Designing a minibinder against a Chthoniobacter anti-sigma factor kinase

A tyrosine on one of the target's helices is the landmark of this site, with hydrophobic side chains of the starting binder gathered around it. The target is a putative anti-sigma regulatory factor and serine/threonine protein kinase from Chthoniobacter, possibly just one domain of it. The binder is an 84-residue helical miniprotein.

Target: MHEGSITVRLPADLREIERLNRLIRQFGELHEVPSRALYAVNLALDEVVTNIVRHGFEDPKDQEVIAQVIAKPTEVITEVSDSGRAFDPLAIPPPNLDAPLAERTLGGLGIHLVRSLMDGVDYRRADGKNVLTMRKRIR

Starting binder: MKKKLTDEELIKEFIKELEEEGVSSKDAEILRLLLLKFIRNPKSMSRYERYKKFFEEDDDDDEEDKKFFRMLKLMFELLKAQNQ

Structure prediction before any mutation:
Amino acid sequence: MHEGSITVRLPADLREIERLNRLIRQFGELHEVPSRALYAVNLALDEVVTNIVRHGFEDPKDQEVIAQVIAKPTEVITEVSDSGRAFDPLAIPPPNLDAPLAERTLGGLGIHLVRSLMDGVDYRRADGKNVLTMRKRIR
Amino acid sequence: MKKKLTDEELIKEFIKELEEEGVSSKDAEILRLLLLKFIRNPKSMSRYERYKKFFEEDDDDDEEDKKFFRMLKLMFELLKAQNQ
Repeated sequence: MHEGSITVRLPADLREIERLNRLIRQFGELHEVPSRALYAVNLALDEVVTNIVRHGFEDPKDQEVIAQVIAKPTEVITEVSDSGRAFDPLAIPPPNLDAPLAERTLGGLGIHLVRSLMDGVDYRRADGKNVLTMRKRIR
Repeated sequence: MKKKLTDEELIKEFIKELEEEGVSSKDAEILRLLLLKFIRNPKSMSRYERYKKFFEEDDDDDEEDKKFFRMLKLMFELLKAQNQ
């Protein structure tokens, strides 16, 4: 059986991303998540947590980010929540990949990468929390 | 040492390699976005490269995933050459 979940609570601090990546890798290996999907989940977590830390808190040291990864037989579900200010990262326009690099249209690069890596991405504001749910098919 | 490519020349070179490898359009988009991310912030690259296990070819990986990881490895090599 490949089903399982892990919940990681981390300070709103970019230095914690390496610990998060390590725990998620160990979890994915334990549950036989394919390498490609596990890489995608870790990349997405890097972008999402970075976005939350930059946009979510007046004082990051008082706040916590909660990441949950659920391994199912045919998909991996990743849910990231924070109690910061309401912010929908999916409202950021996509970058123009065809423009010269000198253009200032590279805003939103991180969330657009997440949308390309995942098979579904949804945002909601619930119970004073931002919740981003990401789905990756694995079979 | 050969002269450094500009960032635009590097992007053009990498896109040519993507076309030759024949990656899917979805994977090509992901790899182009990753290239731009690492050009903007080369220091962020080390976190992903440190987990070299993801780049080791697994006999159970399908051919598209093997192509993806080969191209990702090439990207890191090109970017390291640019950054010394």

That tyrosine is Y39, and the binder meets it with F55 and with helix 4. Binder helix 2 lies along the target's L109, H112 and L113, helix 3 faces R25 and D46, and helix 1 reaches loop residue L101. Every structure here, and every gain, loss or tie, is a computational estimate rather than a measurement. Each step mutates the incumbent, the best design so far, and is compared with it.

1. F55->I is expected to help, and this design becomes the incumbent. In the binder's loop after helix 3, phenylalanine rests only on target Y39, whereas isoleucine touches both Y39 and S35. The compact, branched side chain may fit this corner better.

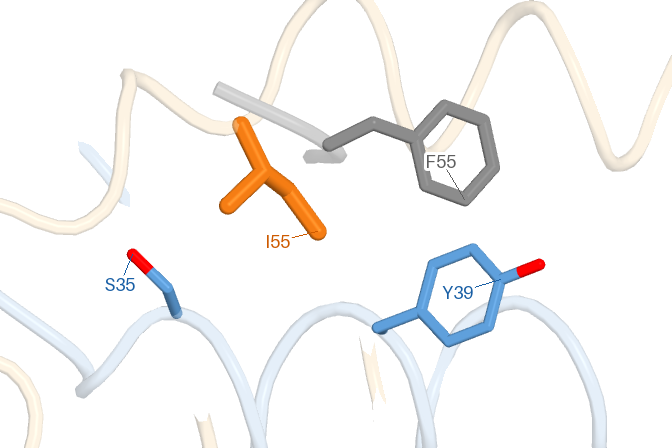
F55->I beside S35 and Y39, with the old binder laid onto the new pose, the old side chain gray, the new one orange and target residues blue. The close-ups each come from a single predicted structure, whose polar contacts are dashed; the discussion ignores those that don't recur across predictions.

2. Y48->Q makes little predicted difference, so the incumbent stays. This helix 3 tyrosine lies against target L43 and D46 and hydrogen-bonds to E47, while glutamine holds no lasting contact. The contacts do not explain why the loss costs so little.

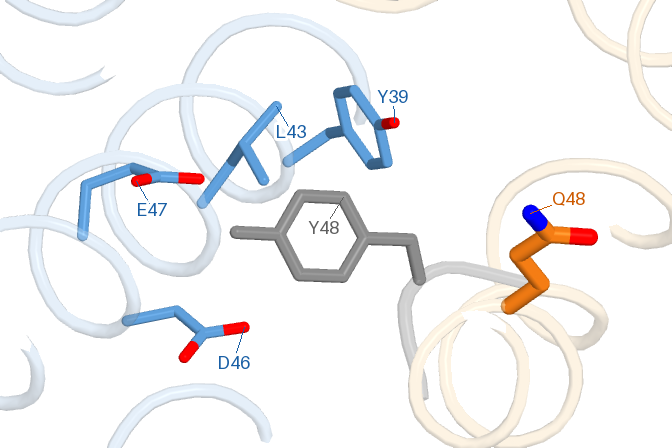
Y48->Q with target Y39, L43, D46 and E47.

3. With F54->V, the forecast is again level and nothing is kept. Both side chains lean on target R25 from helix 3, suggesting that this contact does not need an aromatic ring.

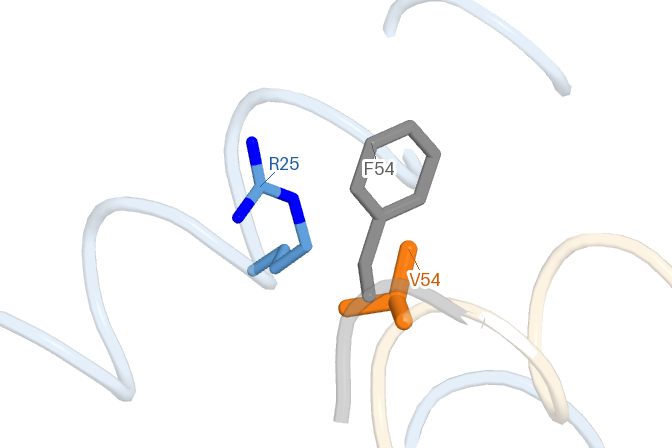
F54->V beside target R25.

4. R32->E is expected neither to help nor to hurt, and is set aside. On helix 2, arginine hydrogen-bonds to the backbone of target L97 and pairs with D98. Glutamate pairs with R104 in the same target loop, so one salt bridge may stand in for another.

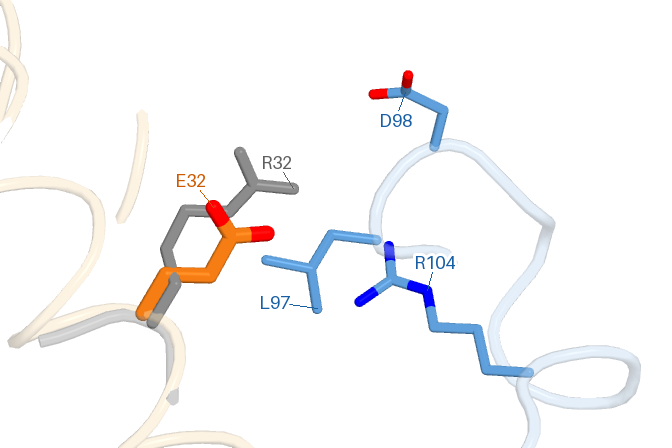
R32->E with target L97, D98 and R104.

5. L33->I + L34->M + F54->K comes out about even, leaving the incumbent in place. Isoleucine retains target L97, H112 and L113 and adds L109, and methionine covers L43 and L113 as leucine does. Both preserve the hydrophobic face of helix 2. Lysine still lies against target R25, despite their like charges.

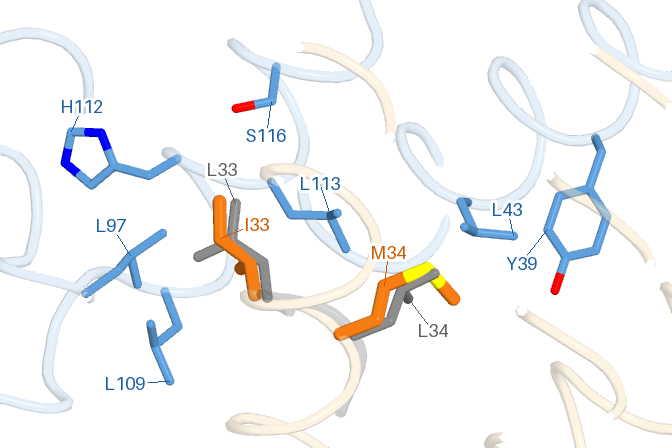
L33->I and L34->M with target residues including L43, L97, L109, H112 and L113.

6. Y48->N has no clear predicted effect and is not kept. The shorter asparagine gives up target L43, D46 and E47, instead touching and hydrogen-bonding to Y39, while binder I55 loses S35 and Y39. The design seems to tolerate quite different arrangements here.

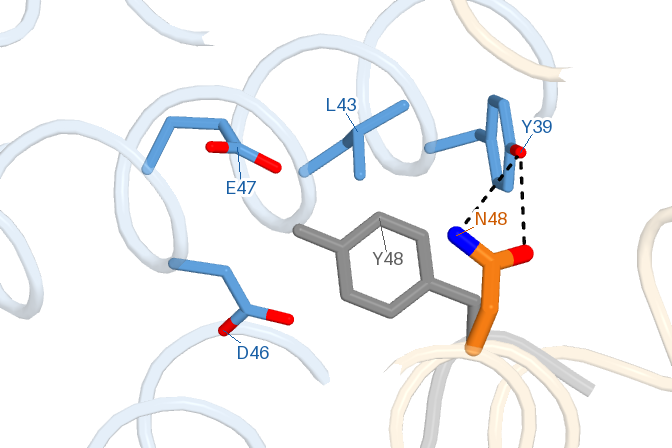
Y48->N with target Y39, L43, D46 and E47.

7. E8->M + D27->K + R40->G is expected to hurt badly and is discarded. In the incumbent, E8 and R40 hydrogen-bond to the backbone of target L101 and L106, respectively, and D27 forms a salt bridge with target R36. The mutant cannot be placed on the target with any confidence. Lost hydrogen bonds, a lysine facing an arginine and a helix-weakening glycine are all plausible causes, but this step cannot separate them.

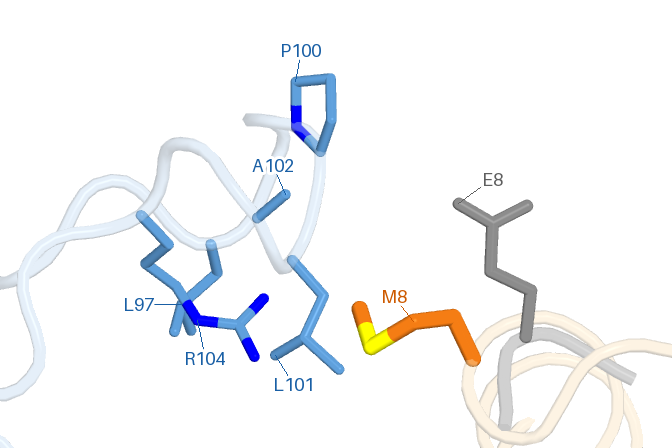
E8->M with target L97, P100, L101, A102 and R104.

8. K26->L + L33->I + L34->E should also hurt severely, and the incumbent stands. Leucine 26 forfeits the salt bridge to target D119 and only grazes S116. Isoleucine 33 lets go of L97, glutamate 34 keeps L43 but loses L113, and the binder shifts its pose. A carboxylate among leucines is a likely culprit, though the lost salt bridge could matter too.

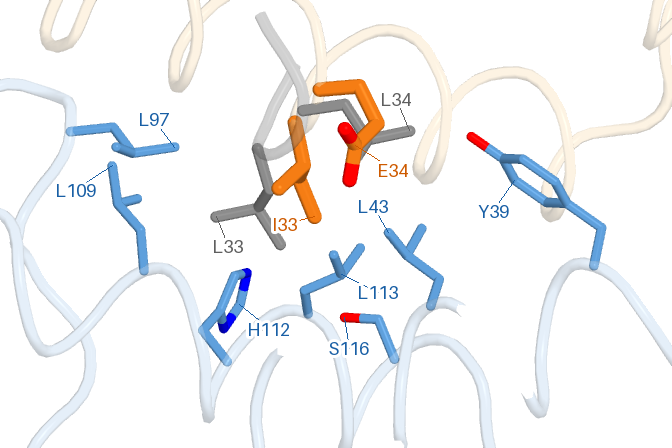
L33->I and L34->E with target residues including L43, L97, H112 and L113.

9. For I11->L + R47->I + F69->R, the prediction is a tie, and none is carried forward. Position 11 leaves target L101 and just brushes R104. Position 69 trades packing on target R36 and Y39 for a hydrogen bond to S35. Position 47 loses its salt bridge to target D46, but binder R50 takes up that pairing, which may cushion the loss.

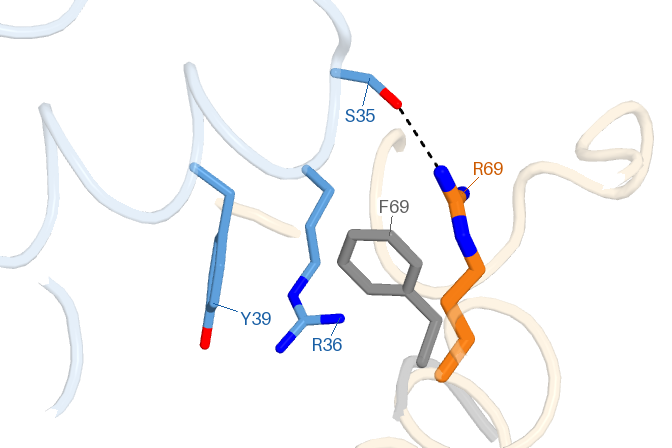
F69->R with target S35, R36 and Y39.

10. F54->K on its own looks neutral and is dropped. Lysine replaces phenylalanine against target R25, and binder D58 gains a contact with S35. Packing by the lysine's hydrocarbon stem may offset the charge repulsion.

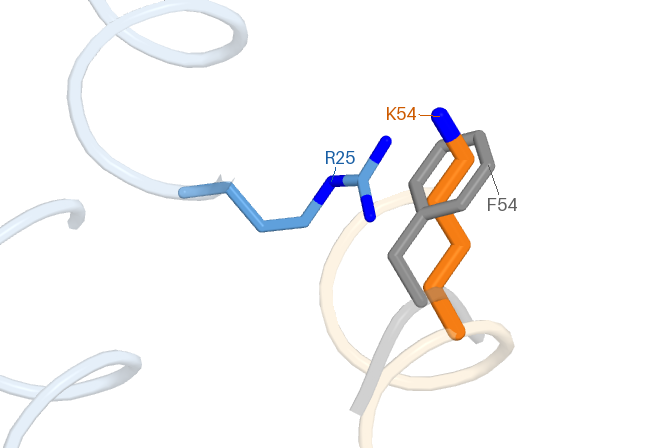
F54->K beside target R25.

11. Y48->F leaves the estimate essentially where it is, and tyrosine stays. The ring still covers target L43 and D46, and the binder's backbone still bonds to Y39. The hydroxyl's hydrogen bond to E47 disappears and seems dispensable.

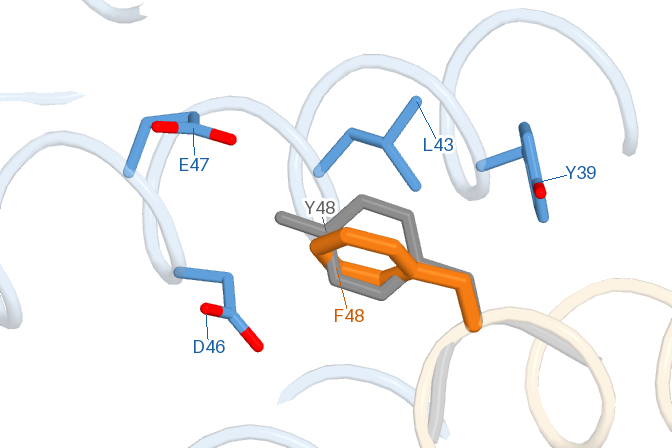
Y48->F with target Y39, L43, D46 and E47.

12. K43->E is expected to help, giving a new incumbent. This helix 3 lysine has no stable partner on the target, and the glutamate makes only glancing contact with target R54. Binder E29 and L33 actually lose H112. The contacts hardly account for the gain, though a negative charge near an arginine could be favorable even without a salt bridge.

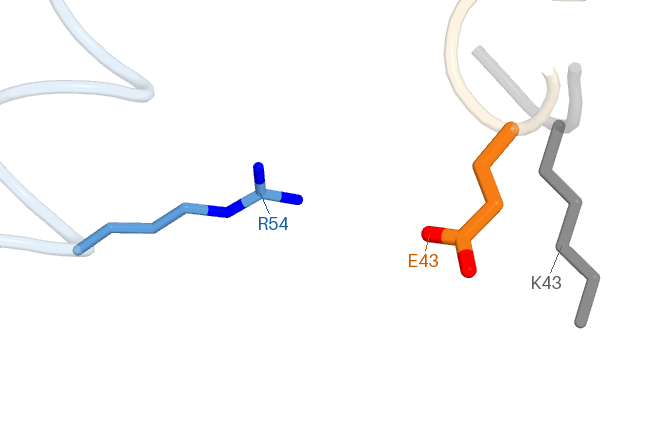
K43->E near target R54.

13. L33->I alone is predicted to change little and is not adopted. Isoleucine holds target L97 and L113 and regains H112, while binder L36 loses L109 and binder E29 switches its hydrogen bond from S116 to H112. Either aliphatic side chain appears to suit this patch.

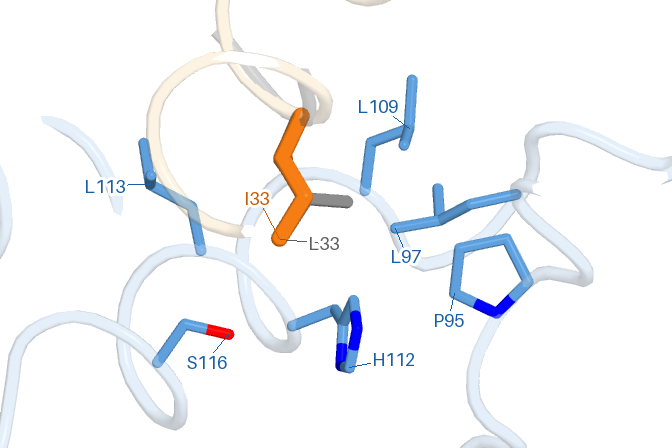
L33->I with target residues including L97, L109, H112 and L113.

14. R32->E, now made in the current incumbent, is expected to hurt and is rejected. The backbone hydrogen bond to target L97 and the salt bridge to D98 go, leaving only a faint touch on L97. Unlike in step 4, no bridge to R104 forms, which may be why the same mutation fares differently.

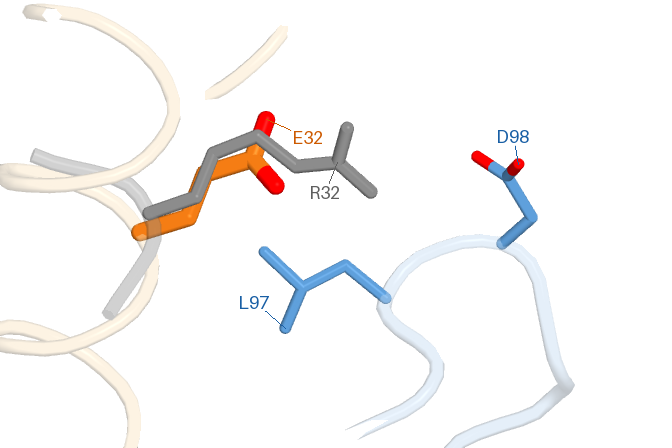
R32->E with target L97 and D98.

15. S44->Y is likely to hurt, so serine remains. Serine makes no persistent contact from helix 3, and tyrosine gains a hydrogen bond to target R54. However, binder Y48 and K52 lose their links to Y39, and binder Y51 loses L43. The bulky ring may reach its new partner at the expense of the helix's seating.

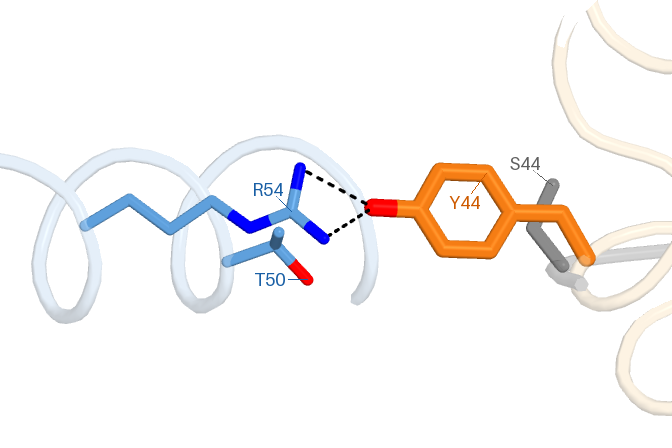
S44->Y with target T50 and R54.

16. R50->N is also expected to hurt and is left behind. On helix 3, a salt bridge to target E18 becomes an ordinary hydrogen bond, and the binder's backbone gains one to R25. Binder Y48 and K52 again lose Y39. Either the missing charge or that rearrangement could be responsible.

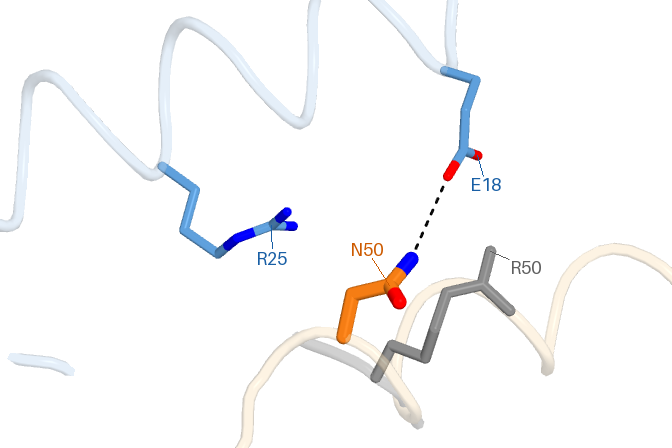
R50->N with target E18 and R25, the old binder laid onto the new pose.

17. D7->E + F54->Q + N83->R is expected to help, and all three enter the incumbent. Position 7 still packs against target L101 and position 54 against R25, while position 83, on helix 4, has no steady contact before or after. The backbone of binder E56 gains a hydrogen bond to S35, and binder Y51 loses L43. No single mutation can be credited.

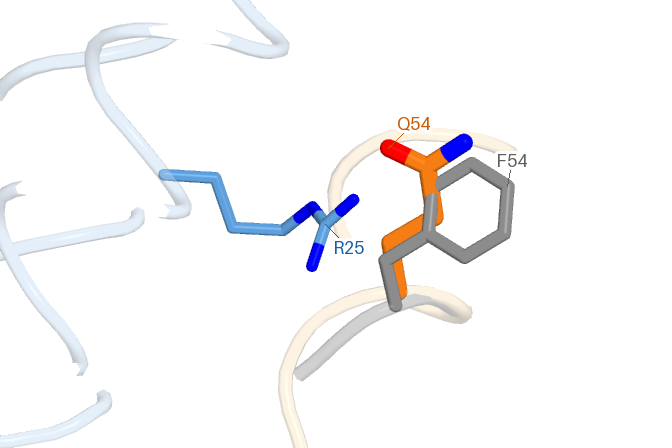
F54->Q beside target R25.

18. I55->Y is predicted to hurt, so isoleucine is retained. Tyrosine keeps target L38 and Y39 and hydrogen-bonds to N42, but it loses S35, and binder Y51 no longer packs against N42. Phenylalanine at this position also misses S35, so a ring probably fits less well than a branched aliphatic group.

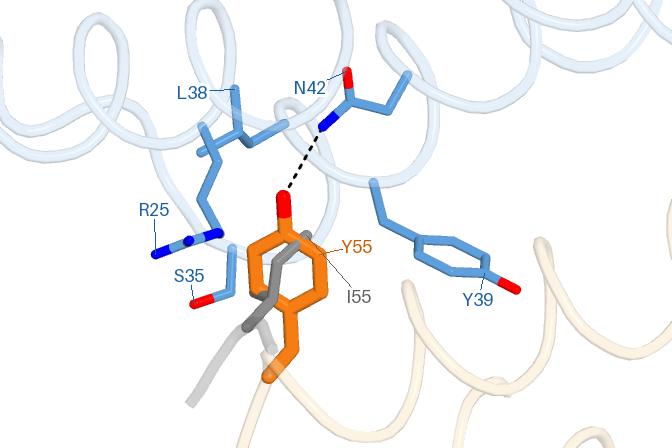
I55->Y with target R25, S35, L38, Y39 and N42.

The best design overall comes from step 17 and carries D7->E + K43->E + F54->Q + F55->I + N83->R. It is expected to be far better than the start, and its interface is modelled with confidence.

Final binder: MKKKLTEEELIKEFIKELEEEGVSSKDAEILRLLLLKFIRNPESMSRYERYKKQIEEDDDDDEEDKKFFRMLKLMFELLKAQRQ

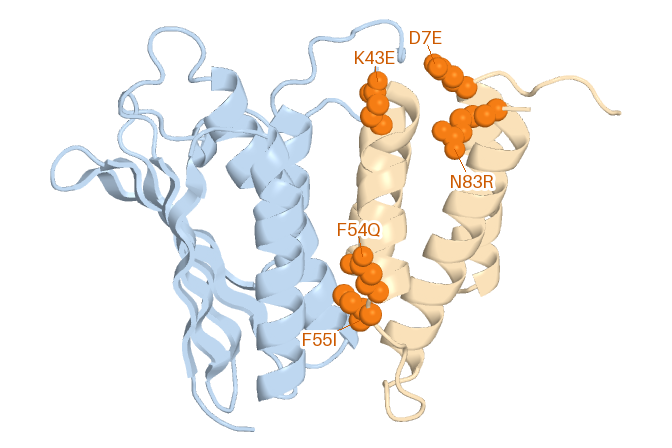
The final complex, with the target pale blue, the binder pale orange and side chains that differ from the start as orange spheres.

Around target Y39, the predictions favor a hydrophobic collar. Binder Y51, F68, F69 and L72 contribute to it, and position 55 does better with isoleucine than with an aromatic ring. On helix 2, they favor nonpolar side chains at 30, 33, 34 and 36, facing the target's L43, L97, L109, L113 and L117. Binder E7 and I11 cover target L101.

Around these patches, the favored design matches charges: binder K26 with target D119, D27 and D65 with R36, K37 with E47, and R47 with D46. The models prefer glutamate to lysine at binder position 43, arginine to asparagine at 50, and serine to tyrosine at 44. Arginine is the safer choice at 32, while 48 and 54 accept varied chemistry.

The largest predicted losses come from combinations that strip polar anchors from the binder's first two helices or put charge into the hydrophobic face of helix 2, so both are best avoided. An extra hydrogen bond also seems a poor trade when it disturbs the packing around target Y39.